Side-chain fit between a minibinder and a bacterial toxin

This site on a bacterial toxin poses a mixed chemical problem. Its largely helical surface sets leucines and alanines among asparagines, arginines and acidic residues, so a binder must cover hydrocarbon while leaving polar groups with partners or access to water.

Target sequence: MSRADFTVVLSELAALDLADILQYTLEQWGERQMNLYAAKLNRGVRQLAANPQLGKPREDWFPGCRCFPVEHHLALYAVVEHEVRIARFFHERVDVPRHLP

Starting binder, 94 residues: MTLKELLKKYWKILINVLTILISVLDEEQFKKLFPKVLKRVYEKFSEKSGGFSPIDFVESALEALEESDFDDEEQKEKIREGFKNYIKELKEQQ

Modelled complex:
């Protein structure tokens, strides 16, 4: 069952967001905490891969957008065919419309 | 050079490696492998006085994978293939 997960694809912007999050965590709290946080972000991504419907629809942000909280961040994604395409990772306190095109 | 500085210098390579891992691993597997990848990367960097390359980065990740003891060989093979394909791509850019 869980082995039939959706394929996860990160956009270039999502990858840059992830890099920024992990670099900040490393600088503020060290390698151990960065590794633990990366694992928690991965857990959230795998939850979406197993059940893409978990995220809240946010068509007002962009067409097909869903959002799903992962720890202190918000994953913005869309489901296309059998793929979960992660568009962005924003901090939970970010005003998303201000940071979208 | 610190680990922070090394990761910043090679952040695009790091993200490609991370994308491969996240696409395949569950949380428990990720928690075991990702720190070993970073440790192996830093060890390889420390051994090579000024000659560390993007290929060295990904080869270090592959070494960490091969030393791991996954229960699911299919997942391990998917990651191995991903790393090897990425190494091939990097070599073609040189």
């Amino acid at each position: 069952m869980s082995r039939a997960d959706f394929t996860v694809v990160l956009s270039e912007l999502a990858a840059l967001d992830l890099a920024d999050i992990l670099q900040y965590t490393l600088e503020q709290w060290g390698e151990r905490q960065m590794n633990l946080y990366a694992a928690k972000l991965n857990r959230g991504v795998r939850q979406l891969a197993a059940n893409p419907q978990l995220g809240k629809p946010r068509e007002d942000w962009f067409p097909g957008c869903r959002c799903f909280p992962v720890e202190h961040h918000l994953a913005l994604y869309a489901v296309v065919e059998h793929e979960v395409r992660i568009a962005r990772f924003f901090h939970e306190r970010v005003d998303v419309p201000r940071h979208l095109p | 050079m610190t680990l922070k500085e090394l990761l910043k210098k090679y952040w695009k390579i790091l993200i490609n490696v991370l994308t491969i891992l996240i696409s395949v691993l569950d949380e428990e597997q990720f928690k075991k492998l990702f720190p070993k990848v970073l440790k192996r990367v830093y060890e390889k960097f420390s051994e090579k006085s000024g000659g560390f390359s993007p290929i060295d980065f990904v080869e270090s990740a592959l070494e960490a994978l091969e030393e791991s003891d996954f229960d699911d060989e299919e997942q391990k093979e998917k990651i191995r293939e991903g790393f090897k394909n990425y190494i091939k791509e990097l070599k073609e850019q040189q």

All structures and binding outcomes here are computational estimates, and none has been measured. The binder meets the toxin through its first two helices and their connecting loop. Substitutions are always in the binder, and each design is made from and compared with the reference, the best design so far.

With D26K in place, predicted binding is about the same as for the starting reference, which is retained. Aspartate and lysine at this loop position both only graze toxin N42 and R46, which may be why reversing the charge matters little.

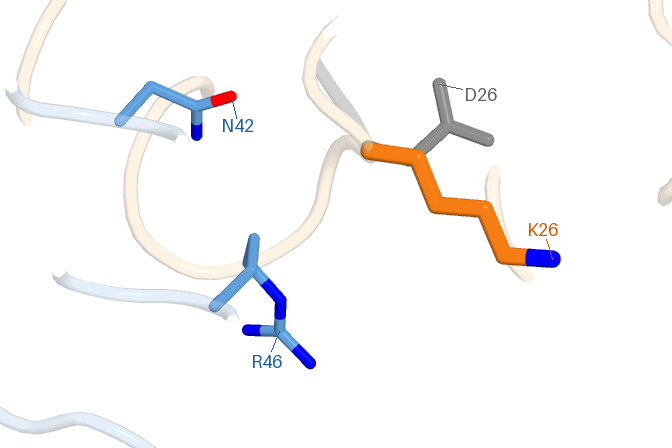
D26K beside toxin N42 and R46, with the old side chain gray, the new one orange and toxin residues blue. Throughout, dashed lines are the polar contacts of just the one model drawn; the discussion ignores those that don't recur across predictions.

Owing to K8N and I22T, the modelled complex weakens. In helix 1, K8 is peripheral, but I22 rests against toxin N42 and V45. Threonine offers less hydrocarbon there, a plausible cost, although the design has no reliable placement to inspect.

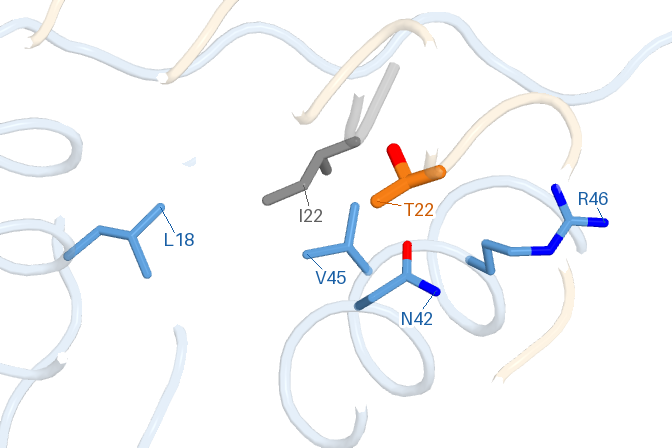
I22T with toxin L18, N42, V45 and R46.

In the F30N and Q75W variant, the predicted interaction is weakened. F30 in helix 2 covers toxin A38, A39 and N42, whereas Q75 has no consistent partner. The new arrangement is uncertain, but a small amide seems a poor cover for two alanine methyl groups.

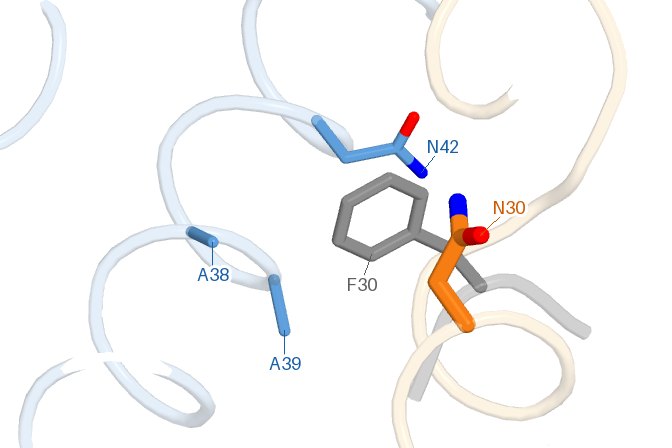
F30N with toxin A38, A39 and N42.

With I22F and D72S in place, predicted binding is stronger, and this becomes the reference. F22 keeps toxin N42 and V45 and adds L41, though the backbone hydrogen bond to toxin R46 drops out. Loop position 72 makes no lasting contact, so the larger ring is the likelier contributor.

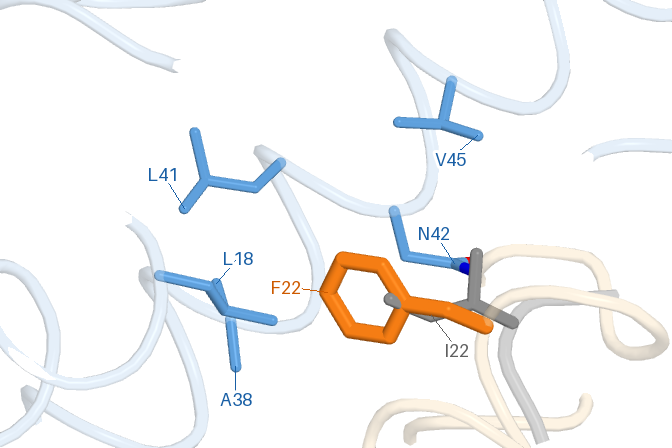
I22F with toxin L18, A38, L41, N42 and V45.

Owing to W11F and F22A, the complex is predicted to weaken. W11 only brushes toxin A19 and Q23 in the reference. No dependable pose emerges, but alanine could hardly span toxin L41, N42 and V45 as F22 does.

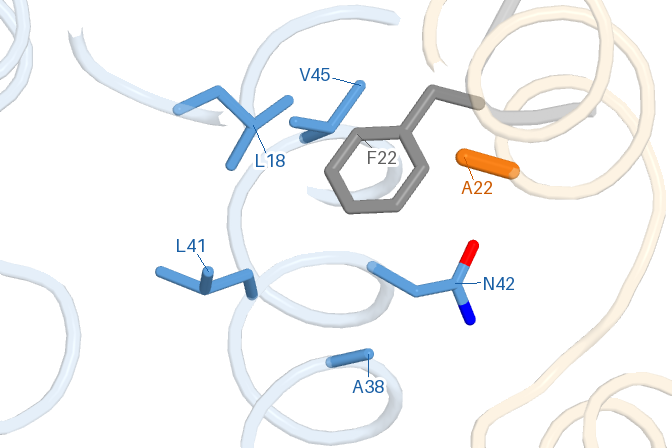
F22A with toxin L18, A38, L41, N42 and V45.

In the F34Y variant, the computed interaction is weakened. F34 in helix 2 lies against toxin N35. Tyrosine adds only a hydroxyl, which may lack room or a partner, but its placement is too uncertain to tell.

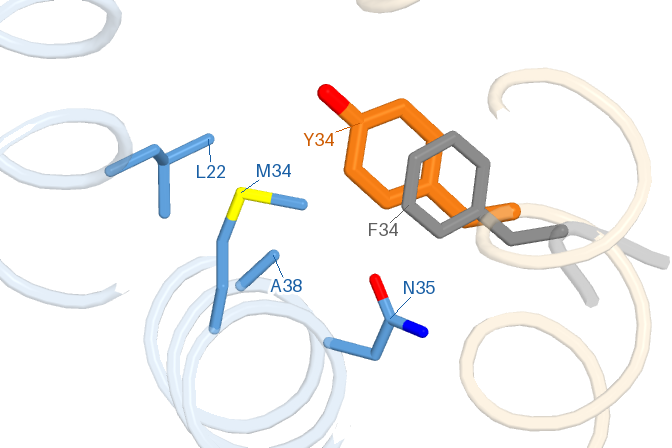
F34Y with toxin L22, M34, N35 and A38.

With L7R and E27H in place, predicted binding is far weaker. Binder E27 in helix 2 forms salt bridges with toxin K40 and R43, which histidine cannot reproduce, while L7R puts a charge near toxin M34. Either could contribute, and the binding mode is unresolved.

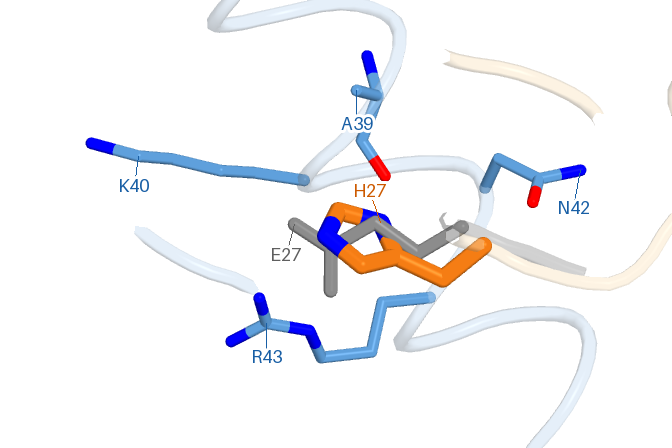
E27H with toxin A39, K40, N42 and R43.

Owing to L3A and F22L, the modelled complex weakens. L3 leans on toxin E31, and F22 on toxin L41, N42 and V45. Both side chains shrink, suggesting lost packing, though no trustworthy structure confirms it.

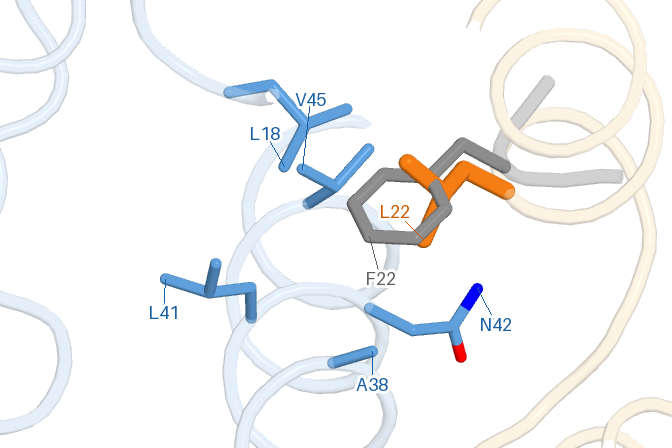
F22L with toxin L18, A38, L41, N42 and V45.

In the S23T and S68T variant, the predicted interaction is strengthened, and both substitutions pass into the reference. T23 in helix 1 keeps the backbone hydrogen bond to toxin R46 and now reaches V8 on a toxin strand. Its extra methyl probably helps, since loop position 68 has no regular toxin contact.

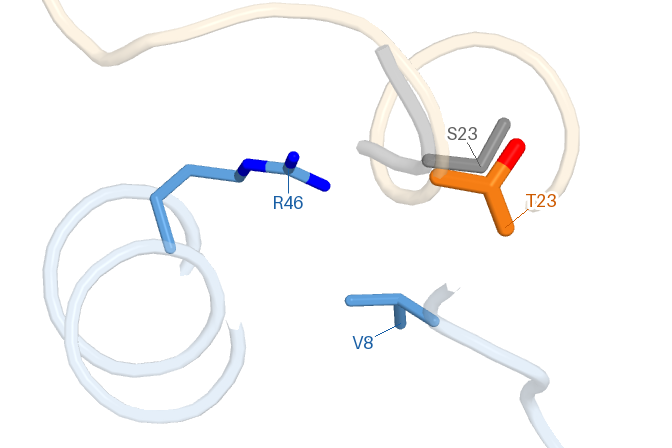
S23T with toxin V8 and R46.

With K4G and T23G in place, binding is expected to be weaker. G4 gives up the lysine's packing against toxin L26 and E27. G23 retains the backbone hydrogen bond but loses toxin V8. Glycine also tends to destabilize helices, and both substitutions fall in helix 1.

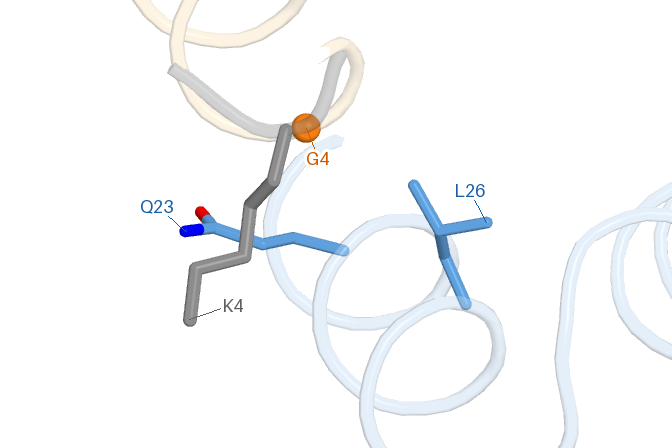
K4G with toxin Q23 and L26, the old binder superimposed on the new pose.

Owing to T19L, the computed complex weakens. Both residues meet toxin L10 from helix 1, but T23 now loses toxin V8 and P35 loses toxin N35, while L38 gains toxin E31. The extra bulk may shift how the binder sits.

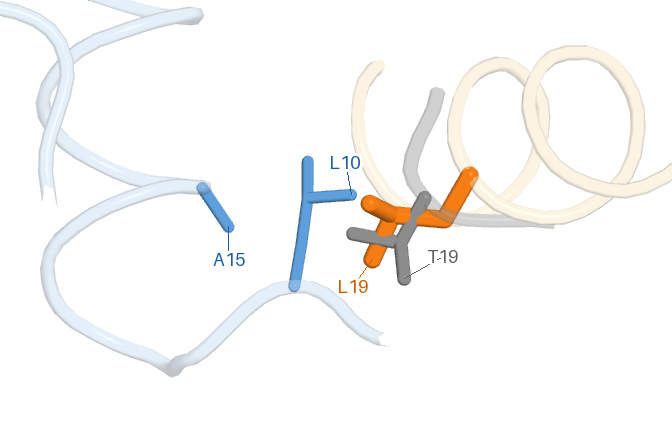
T19L with toxin L10 and A15.

In the L38R variant, the predicted interaction is greatly weakened. L38 in helix 2 only skirts toxin E31, M34 and N35, and the variant cannot be placed with confidence. Such light contacts do not explain so large a loss.

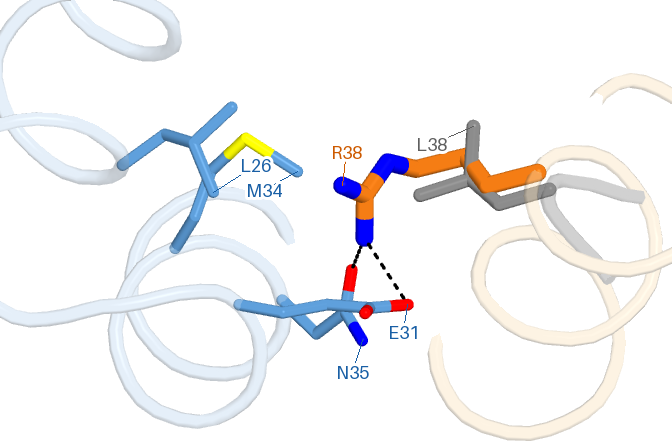
L38R with toxin L26, E31, M34 and N35.

With L7V and T19M in place, modelled binding is weaker. V7 makes firmer contact with toxin L26, and M19 still meets toxin L10, so the contacts show no obvious defect. The result does echo T19L, hinting that larger residues suit position 19 poorly.

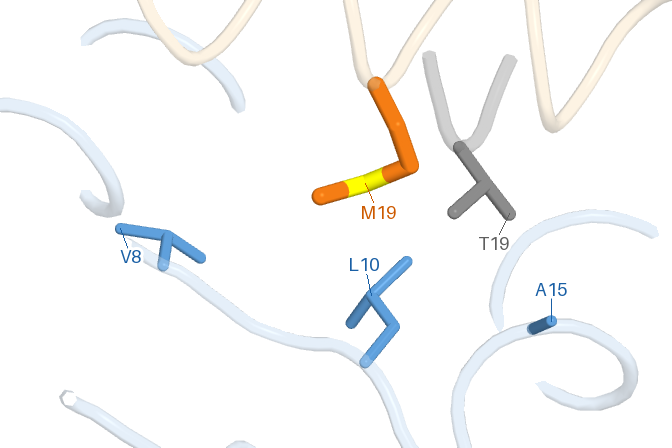
T19M with toxin V8, L10 and A15.

Owing to L21S and D26E, the predicted complex weakens sharply. Both original residues lightly touch toxin N42, and D26 also toxin R46. With no credible new pose, the cause is unclear, though serine might support helix 1 less well than leucine.

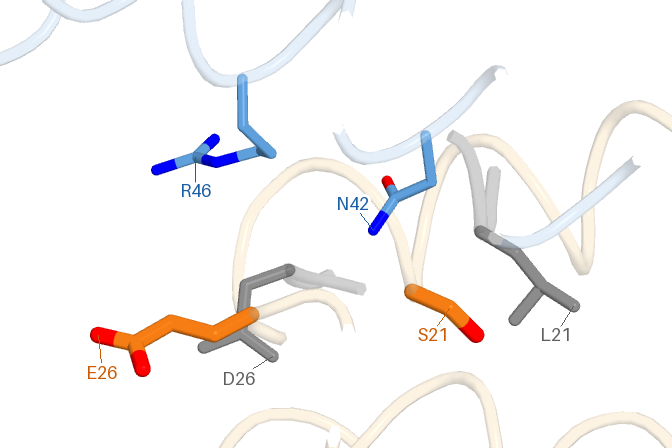
D26E and L21S with toxin N42 and R46.

In the L3Y and T23I variant, the computed interaction is weakened. Y3 adds packing against toxin L26 and a hydrogen bond to toxin E31, but I23 loses toxin V8 and T19 loses toxin L10. Position 23 may need threonine's particular fit more than added hydrophobicity.

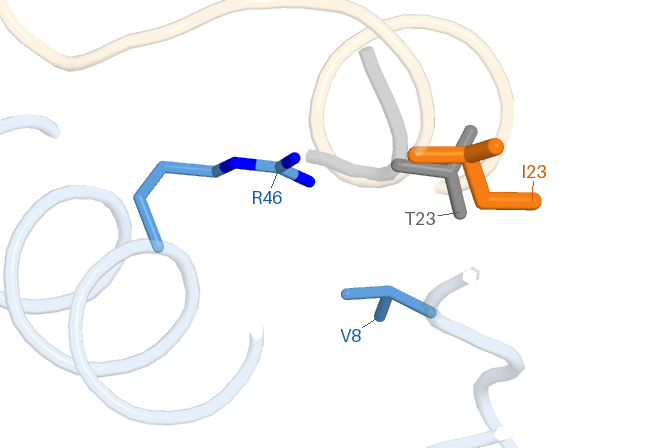
T23I with toxin V8 and R46.

With L14I and F30M in place, predicted binding is weaker. Neither residue at position 14 engages the toxin steadily. M30 keeps toxin A39 and N42 but loses A38, suggesting that a flexible chain covers this patch less well than a flat ring.

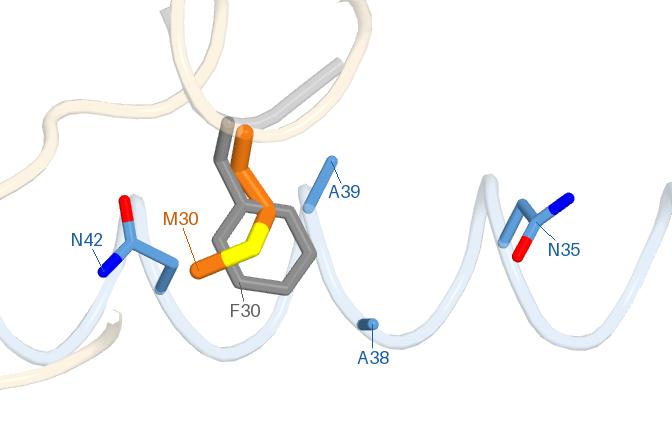
F30M with toxin N35, A38, A39 and N42.

Owing to I15A alone, the modelled complex strengthens greatly, and this design becomes the reference. Isoleucine in helix 1 meets toxin A15, L16 and A19, and alanine keeps the first two. Binder L14 now reaches toxin A19 and F34 reaches toxin L22, although T19 leaves toxin L10. Removing the branched side chain probably lets the helices settle together.

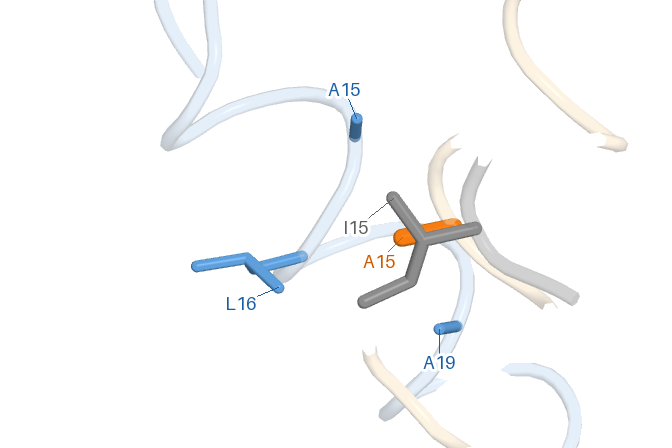
I15A with toxin A15, L16 and A19.

In the Y10R and I20V variant, the predicted interaction is greatly weakened. Neither helix 1 position holds a toxin contact before or after. Yet packing rearranges, with T23 losing toxin V8 and F34 trading toxin L22 for N35, which suggests an indirect effect through the binder's fold.

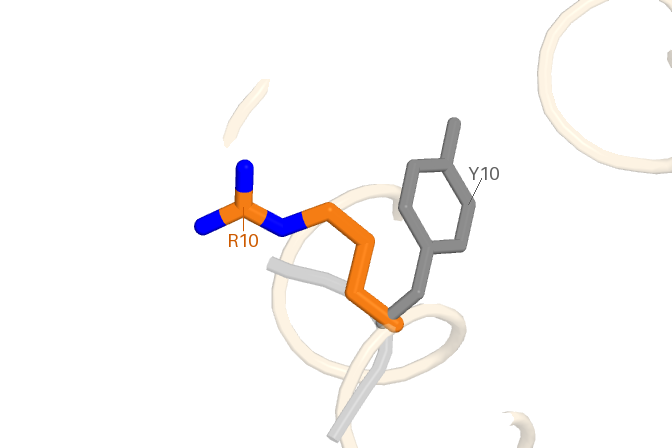
Y10R, with no toxin residue near enough to be drawn.

The best design overall carries I15A, I22F, S23T, S68T and D72S, and is predicted to bind far better than the start, with a confidently modelled interface.

Final sequence: MTLKELLKKYWKILANVLTILFTVLDEEQFKKLFPKVLKRVYEKFSEKSGGFSPIDFVESALEALEETDFDSEEQKEKIREGFKNYIKELKEQQ

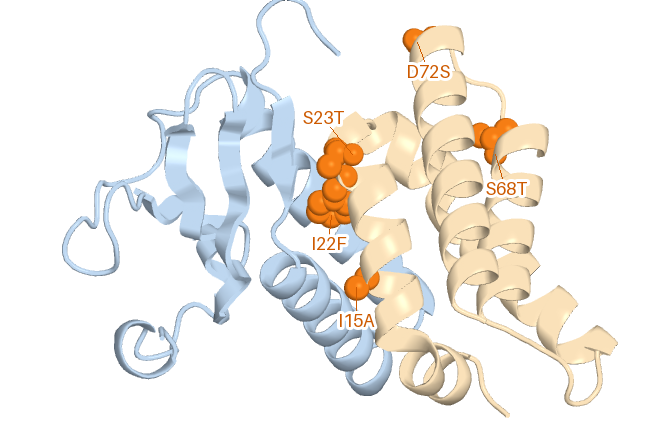
The final complex, with the toxin pale blue, the binder pale orange and side chains that differ from the start as orange spheres.

The predictions favor a binder whose side-chain sizes match this surface. On helix 1, that means a small alanine at 15 against toxin A15 and L16, phenylalanine at 22 against toxin L18, L41, N42 and V45, and threonine at 23 beside toxin V8. Binder L3, K4, W11, L14 and L18 extend the packing. On helix 2, they favor phenylalanine at 30 over toxin A38 and A39, phenylalanine at 34 against toxin L22, and glutamate at 27 paired with toxin R43. Backbone hydrogen bonds involving toxin Q23, N42 and R46 complete the interface.

Single substitutions argue against isoleucine at binder position 15, leucine at 19, tyrosine at 34 and arginine at 38. The preferences at 22, 23, 27 and 30 come from paired substitutions and are less certain, but the predictions disfavor shrinking those rings, swapping the threonine for glycine or isoleucine, or removing the acid. They also favor leaving Y10, I20 and L21 alone, despite their scant contact with the toxin.